# Reading a nanobody interface on ribosome-binding factor A

How does a binder cover oily helical surfaces, satisfy the hydrogen bonds of an exposed strand and accommodate nearby charges, all at once? That is the problem posed by this site on bacterial ribosome-binding factor A, and our binder is a 119-residue nanobody. All structures and binding outcomes here come from computational prediction, not measurement.

Target sequence: MLAGKRAGRVGDQILKEVADLLMRKVKDPRVQGVTLSGIDLGNDLKMAKVYYSLIGGPAEIQKAQSGLESAKGFIKREVGRSLGLKYLPEILFKYDPSLAQGDHMEKIFEKIKKDEARAGTRSPDRSGQTDLQEPDDE

Starting nanobody: QVQLQESGGGLVQPGGSLRLSCAASGFGFSFFFMYWVRQAPEKGLEWVSTINSYGNAAYYKDSVKGRFTVSRDNAKNTLYLQMNSLKPEDAAQYYCARINLGENGKLYRGQGTQVTVSS

Co-folded model of the target and the binder:
């Protein structure tokens, strides 16, 4: 796991809220079939790249992207309100084709394991418990 | 508070079958990719399978393709792995996971369930 403490924690909270809003509040049919795969939030907490995938060709991707873009302002405001953020991060929706390729997944997973090992033992994963703590921000 | 709890592991003979379950809570399960990963003794975590939010696209490590089937029931917030034609090399602790694949990647998993294959 990478060591982006506060950005990682806030990013995960944003991703959860985006998923909830897409499920409950965004009624645009163009976002049907979207699956969220991850988020990158900059360390200054100003830009959130939300990755998604879907089944379909370029036309389906363009339709989903358009629906997500149409909902972006609403999602940004609701995320800010729900999480109590003083400054609203910009939200970018980016299509991620990487999950459609199985051999690519193994390479991605190896990178995650390698990055975790290089970070040393500060966040060891043992005994199989869920994540024990939020990242340190201080 | 992401919570994942695996069950259904056990001891089987080579060629046998098991069905693993994972109860999920604390997040919008129905909007995320879900994963099965495993860890054998003295080995690192290994990706096994991925399934999209609707359960209509699934991906598998080559060595399990055709033998394992991932599925989900979004109404019950439950992920499944049907494992058929089990081999000794499939023996491992199996984990259900949600993975954030961004630059700050993070893996959430449960305590796992043990699968043992022996004659």
């Amino acid at each position: 796991m990478l060591a982006g403490k506060r950005a990682g924690r806030v990013g995960d909270q944003i991703l959860k809220e985006v998923a909830d809003l897409l499920m409950r509040k965004v009624k645009d049919p163009r976002v049907q079939g979207v699956t969220l795969s991850g988020i990158d939030l900059g360390n200054d907490l100003k830009m959130a790249k939300v990755y998604y995938s879907l089944i379909g060709g370029p036309a389906e991707i363009q339709k989903a992207q358009s629906g997500l873009e149409s909902a972006k302002g609403f999602i940004k405001r609701e995320v800010g309100r729900s999480l109590g953020l003083k400054y609203l991060p910009e939200i970018l929706f980016k299509y991620d084709p990487s999950l459609a390729q199985g051999d690519h997944m193994e390479k991605i997973f190896e990178k995650i394991k390698k990055d975790e090992a290089r970070a040393g033992t500060r966040s060891p994963d043992r005994s199989g418990q869920t994540d024990l703590q939020e990242p340190d921000d201080e | 508070q992401v919570q994942l709890q695996e069950s259904g592991g056990g001891l089987v003979q080579p060629g046998g079958s098991l069905r693993l379950s994972c109860a999920a809570s604390g997040f919008g399960f129905s909007f995320f990719f879900m994963y099965w990963v495993r860890q054998a003794p003295e080995k690192g975590l290994e990706w096994v399978s991925t399934i999209n939010s609707y359960g209509n696209a699934a991906y598998y490590k080559d060595s399990v393709k055709g033998r394992f089937t991932v599925s989900r029931d979004n109404a019950k917030n439950t992920l499944y792995l049907q494992m058929n034609s089990l081999k000794p090399e499939d023996a491992a602790q199996y984990y259900c996971a949600r993975i954030n694949l961004g630059e700050n990647g993070k893996l959430y998993r449960g305590q796992g369930t043990q699968v043992t294959v022996s004659s």

Numbering is sequential along each chain, with no antibody scheme applied. Each candidate is built on and compared with the reference, meaning the best design so far.

## CDR3 and the loops along the target's strand

What is the expected binding outcome of p.Leu107Val?

Result: Probably unchanged binding. In CDR3, Leu107 rests against target Phe109, whereas the shorter valine only grazes target Ile112 and Glu116. Elsewhere, binder Tyr59 gains a hydrogen bond to the backbone of target Leu99, which may offset the lost packing. The starting design remains the reference.

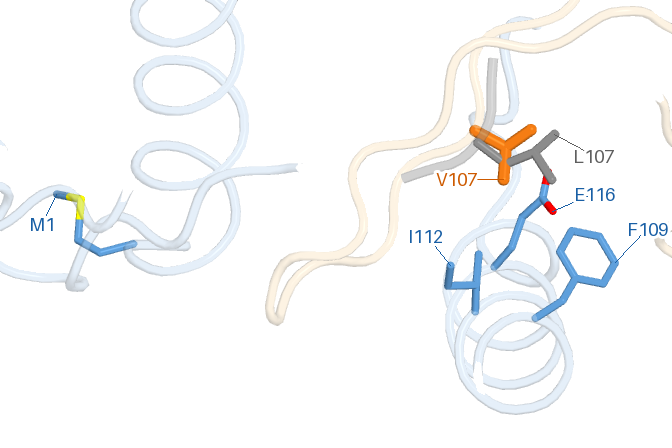
The p.Leu107Val site, with the old side chain gray, the new one orange, and target residues including Phe109, Ile112 and Glu116 blue. These views use one predicted model apiece and draw its polar contacts as dashes; a bond that most other predictions lack is treated as absent in the text.

True or false: p.Asn100Gly/p.Glu103Asp would outperform the reference in binding the target.

Result: False, it is predicted to underperform. In the reference's CDR3, Asn100 lies against target Gly38, and Glu103 hydrogen-bonds through its backbone to target Asp40 despite their like charges. The candidate cannot be placed reliably on the target. Glycine may loosen the loop, and aspartate retains the negative charge, but their effects cannot be separated.

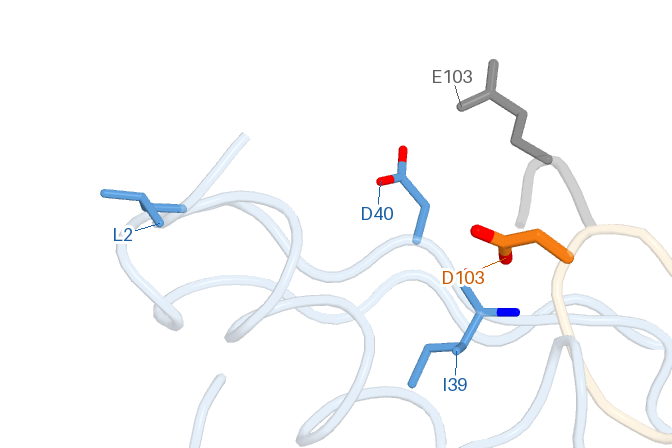
The p.Glu103Asp site with target Leu2, Ile39 and Asp40.

For binding, is p.Ser53Tyr/p.Asn100Phe an upgrade or a downgrade?

Result: A predicted downgrade. Binder Ser53, in CDR2, hydrogen-bonds to target Thr35 through both backbone and side chain, while binder Asn100 sits against target Gly38. No trustworthy complex emerges with the aromatic replacements. Either ring could crowd a close approach to the strand.

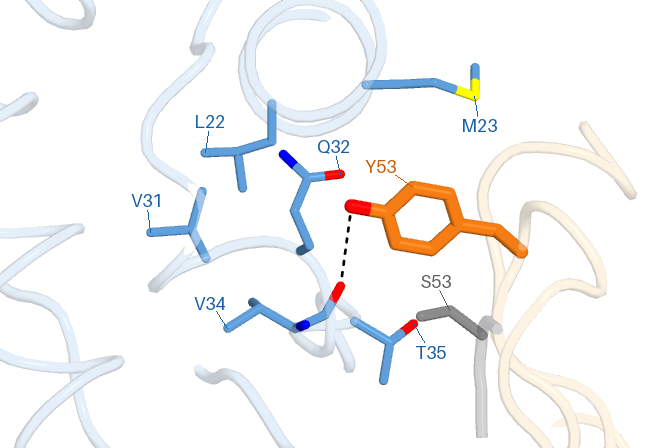
The p.Ser53Tyr site with target residues including Gln32, Val34 and Thr35.

Does p.Phe32Tyr gain or lose affinity compared with the reference, and why?

Result: It loses predicted affinity. Phe32 of CDR1 nestles among target Leu15, Ala19 and Leu36. A hydroxyl may be costly in such nonpolar surroundings, although the candidate's binding geometry is too uncertain to confirm this.

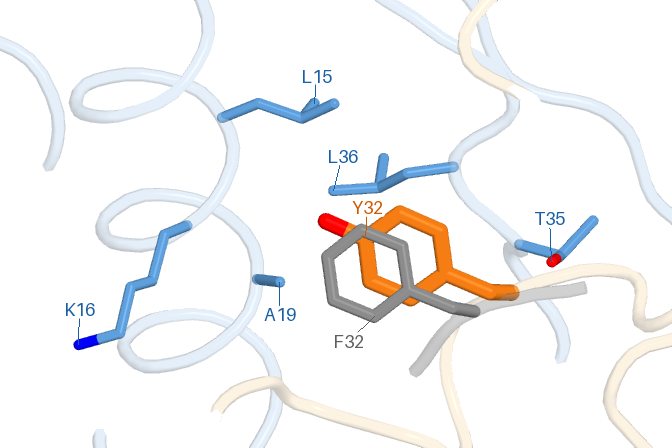
The p.Phe32Tyr site with target residues including Leu15, Ala19 and Leu36.

What should we expect of p.Tyr59Phe/p.Asn100Leu?

Result: Probably unchanged binding. Tyr59 of CDR2 only brushes target Leu99, while its replacement settles against target Ala100. Binder Leu100 gives up asparagine's contact with target Gly38 and merely skims Leu15 and Ser37, but binder Leu101 gains packing on that serine. These small trades seem to cancel, and neither substitution is kept.

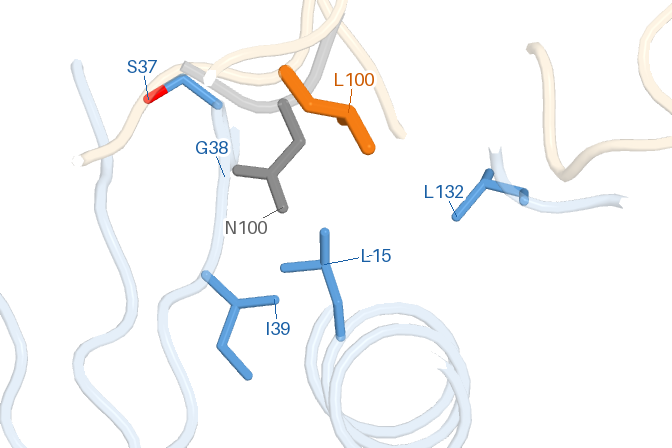
The p.Asn100Leu site with target residues including Leu15, Ser37 and Gly38.

## CDR2 and the surrounding loop contacts

True or false: p.Phe32Tyr/p.Tyr54Arg would bind better than the reference.

Result: False, the two are predicted to tie. Binder Tyr32 retains target Leu15 but loses phenylalanine's packing on Ala19 and Leu36. In CDR2, Tyr54 hydrogen-bonds to target Gln32 and the Gly33 backbone, whereas Arg54 bonds to the Gln32 backbone. Since p.Phe32Tyr alone fares worse, arginine may be compensating. The reference stands.

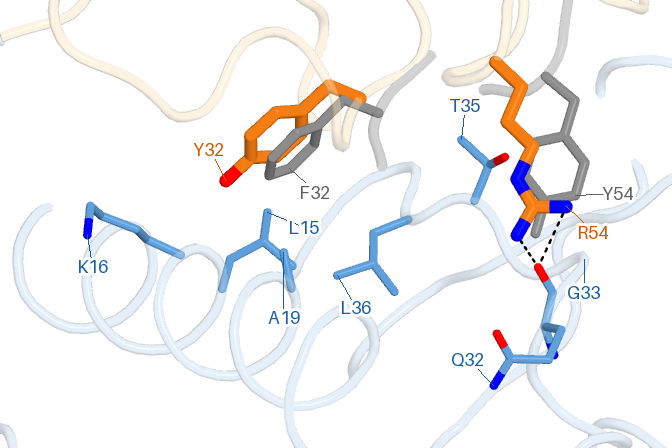
The p.Phe32Tyr/p.Tyr54Arg sites with target residues including Leu15, Ala19, Gln32, Gly33 and Leu36.

Is p.Tyr59Phe by itself an upgrade or a downgrade?

Result: Neither; a sideways move in predicted binding. Without its hydroxyl, the ring goes from grazing target Leu99 to packing against it. Binder Leu101 also picks up target Ile108, but binder Leu107 loses target Phe109. Hydrophobic contact appears to be redistributed, and we keep tyrosine.

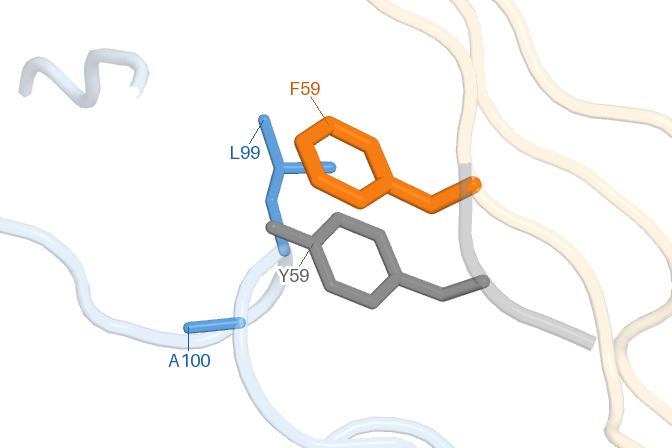
The p.Tyr59Phe site with target Leu99 and Ala100.

Does p.Asn104His gain or lose affinity?

Result: Neither; computed affinity is about the same. Asn104 of CDR3 scarcely reaches target Asp40. Histidine lies against target Gly4, Ala7 and Gly8 and hydrogen-bonds to Asn43, while binder Leu101 gains target Ile108. The added contacts do not explain the tie, and histidine is not carried forward.

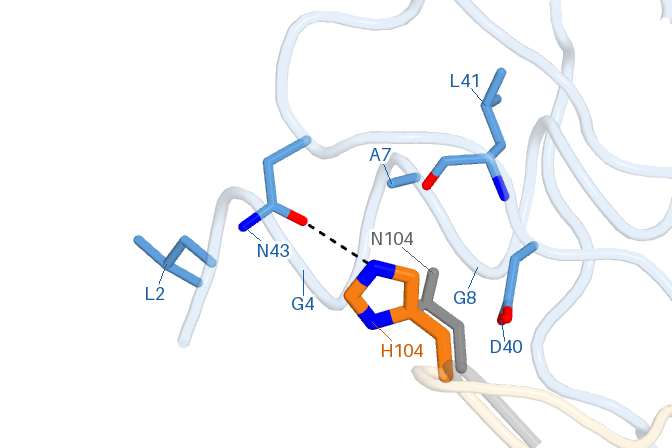
The p.Asn104His site with target residues including Gly4, Ala7, Gly8, Asp40 and Asn43.

What is the expected binding outcome of p.Tyr54Arg alone?

Result: Probably improved binding. Arginine keeps the packing on target Gly33 but gives up tyrosine's hydrogen bonds to Gln32 and the Gly33 backbone. Those local changes do not account for the gain. The nanobody also shifts on the target, so a better overall fit may be responsible. This candidate becomes the reference.

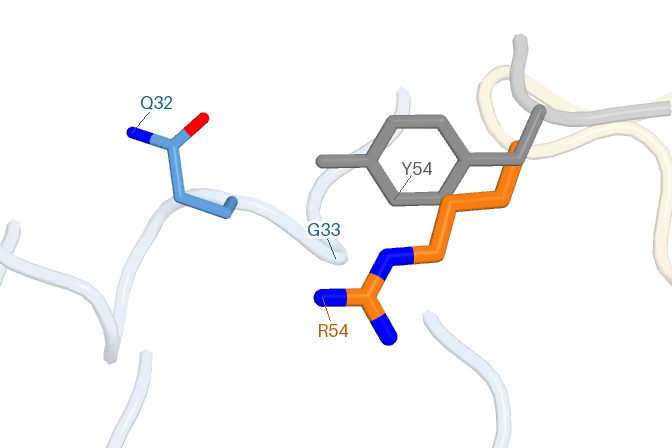
The p.Tyr54Arg site with target Gln32 and Gly33.

## The helical faces and neighbouring loops and strands

True or false: p.Gly28Ala/p.Leu107Ile would outperform the reference.

Result: True, it is predicted to bind better. Gly28 of CDR1 hardly meets target Ala19 and Met23, whereas alanine's methyl group packs against both. At binder position 107, isoleucine trades target Phe109 for Ile112. Both substitutions plausibly suit these nonpolar helical surfaces, but neither can be credited alone. Both enter the reference.

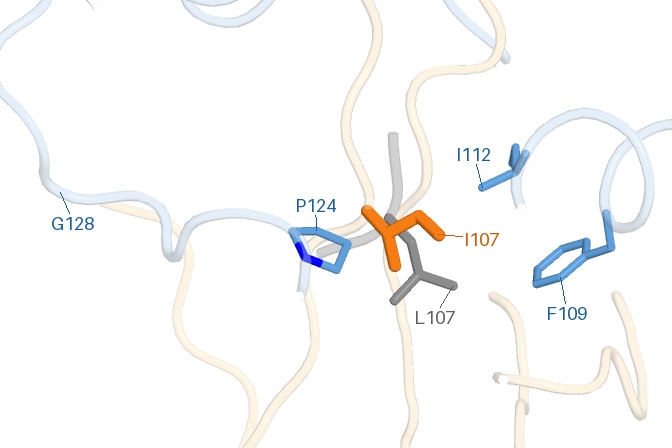
The p.Leu107Ile site with target residues including Phe109 and Ile112.

Is p.Tyr35Arg an upgrade or a downgrade for binding?

Result: A large predicted downgrade. Tyr35 of CDR1 leans on target Met105, and with arginine there the model finds no dependable arrangement. A likely reason is that a flexible, charged side chain replaces a ring suited to a nonpolar neighbour. Tyrosine stays.

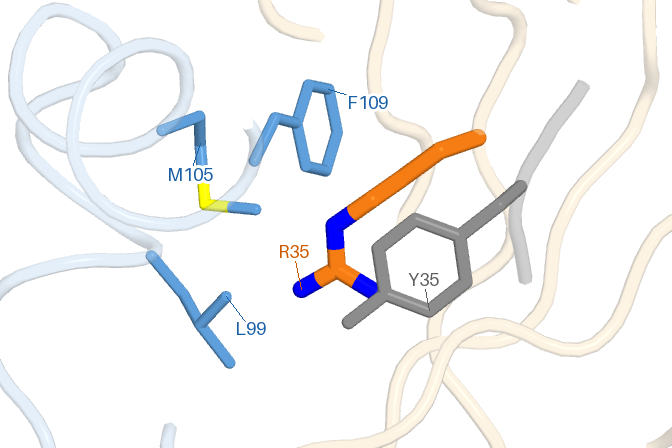
The p.Tyr35Arg site with target Leu99, Met105 and Phe109.

Does p.Asn56Asp gain or lose affinity relative to the reference?

Result: Neither; predicted affinity is conserved. At this CDR2 position, both side chains pack against target Ile55, suggesting that their similar shape matters more than charge. Binder Phe27 loses contact with target Lys16, and binder Phe33 with target Leu99, at no evident cost. The reference is unchanged.

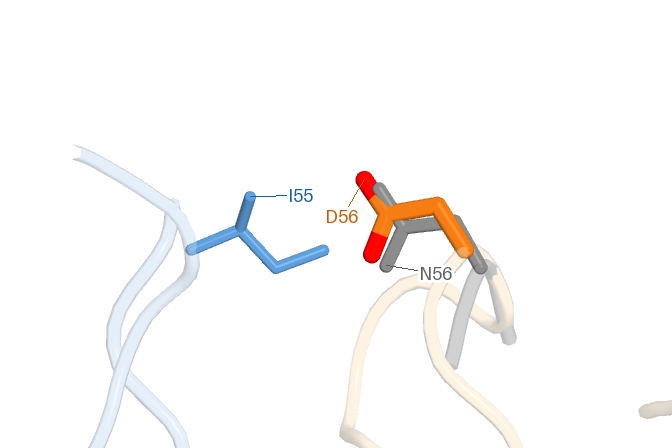
The p.Asn56Asp site with target Ile55.

What binding outcome do we expect from p.Gly105Pro?

Result: Probably greatly improved binding. Gly105 of CDR3 makes no consistent target contact, whereas proline rests on target Ile108. Binder Phe33 and Tyr35 now pack against target Ala100, and binder Thr50 hydrogen-bonds to its backbone. In exchange, binder Phe33, Tyr59 and Leu101 release target Leu99, Ala100 and Ile108, respectively. Proline may help both by adding nonpolar surface and by stiffening the loop. It joins the reference.

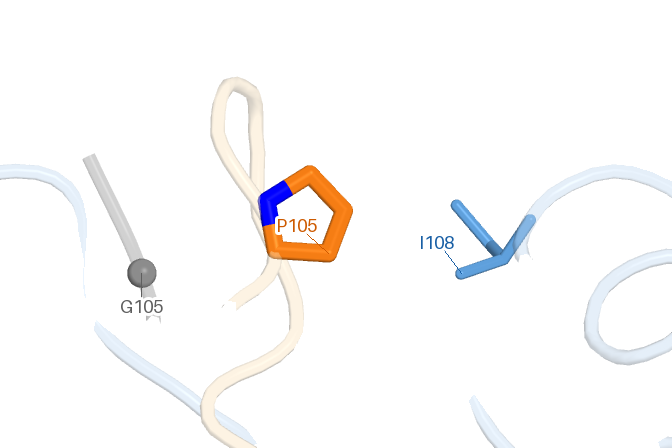
The p.Gly105Pro site with target Ile108.

True or false: p.Tyr35Val would outperform this reference.

Result: False, it is expected to bind more weakly. Tyrosine packs against target Ala100 and Met105, but valine only skims Met105 and Phe109. The nanobody shifts, and its Phe33 loses a backbone hydrogen bond with target Leu36 and packing on target Ser53 and Ala100. New contacts, including a hydrogen bond from binder Asn100 to target Asp12, apparently fail to compensate. Together with the arginine result, this suggests that position 35 needs a ring's broad packing surface.

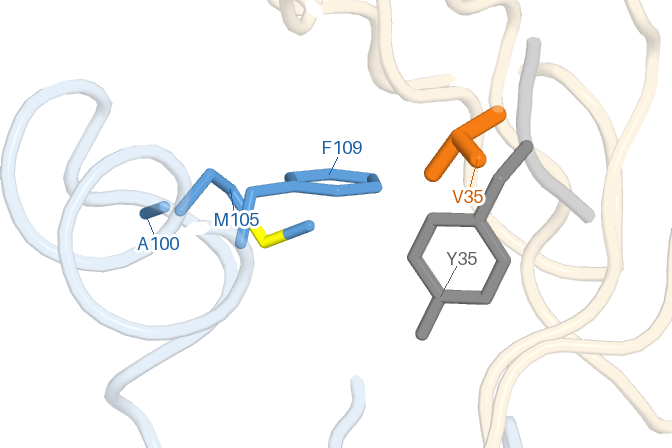
The p.Tyr35Val site with target Ala100, Met105 and Phe109.

Is p.Ala28Leu/p.Phe33Asn an upgrade or a downgrade?

Result: A large downgrade in predicted binding. Binder Leu28 keeps target Ala19 but exchanges Met23 for Asp20. Binder Phe33 spans target Thr35, Ser37, Ser53 and Ala100 and bonds to the Leu36 backbone, while Asn33 offers only a hydrogen bond to target Ser53. As the nanobody moves, its Phe31 gains packing but loses its backbone bond with target Leu36, and its Tyr35 and Thr50 let go of target Ala100. The missing ring or the bulkier leucine could be responsible, and neither substitution is kept.

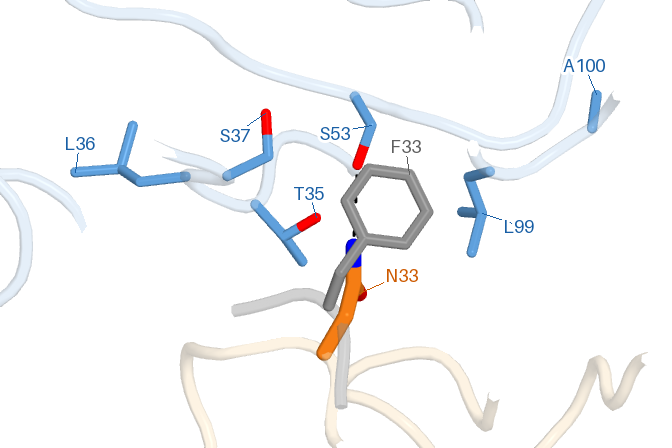
The p.Phe33Asn site with target Thr35, Leu36, Ser37, Ser53, Leu99 and Ala100.

## The whole interface

The best design carries p.Gly28Ala/p.Tyr54Arg/p.Gly105Pro/p.Leu107Ile. Its interface is modelled with confidence, and its predicted binding is far better than the starting nanobody's.

Final sequence: QVQLQESGGGLVQPGGSLRLSCAASGFAFSFFFMYWVRQAPEKGLEWVSTINSRGNAAYYKDSVKGRFTVSRDNAKNTLYLQMNSLKPEDAAQYYCARINLGENPKIYRGQGTQVTVSS

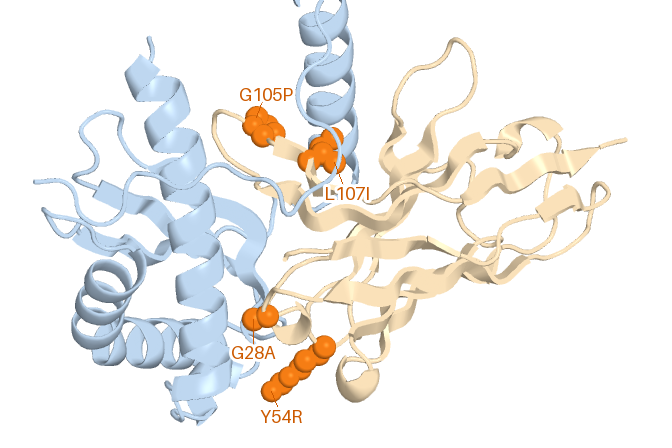
The final complex, with the target pale blue, the binder pale orange, and side chains that differ from the start as orange spheres.

So what does this target want? The predictions favor nonpolar cover for its helices. Binder Ala28, Phe31 and Phe32 cover the face bearing target Leu15, Ala19, Leu22 and Met23. Binder Tyr35 and Trp47 meet target Met105, and binder Pro105 meets target Ile108. Target Phe109 is surrounded by binder Val37, Leu45, Trp47, Ile99 and, in this complex, Ile107.

Along the strand, the favored design pairs the backbones of binder Phe31 and Phe33 with target Leu36, and that of binder Leu101 with target Ser37. The binder's small, polar Ser53 bonds to target Thr35. Salt bridges join binder Arg98 to target Asp12 and binder Lys61 to target Glu106.

In choosing binder side chains, the predictions favor phenylalanine at 32, tyrosine at 35, arginine at 54, proline at 105, and alanine at 28 together with isoleucine at 107. They are largely indifferent to the substitutions tried at 56, 59 and 104. They disfavor an added hydroxyl at 32, arginine or valine at 35, and three pairings: glycine at 100 with aspartate at 103, aromatic rings at both 53 and 100, and leucine at 28 with asparagine at 33.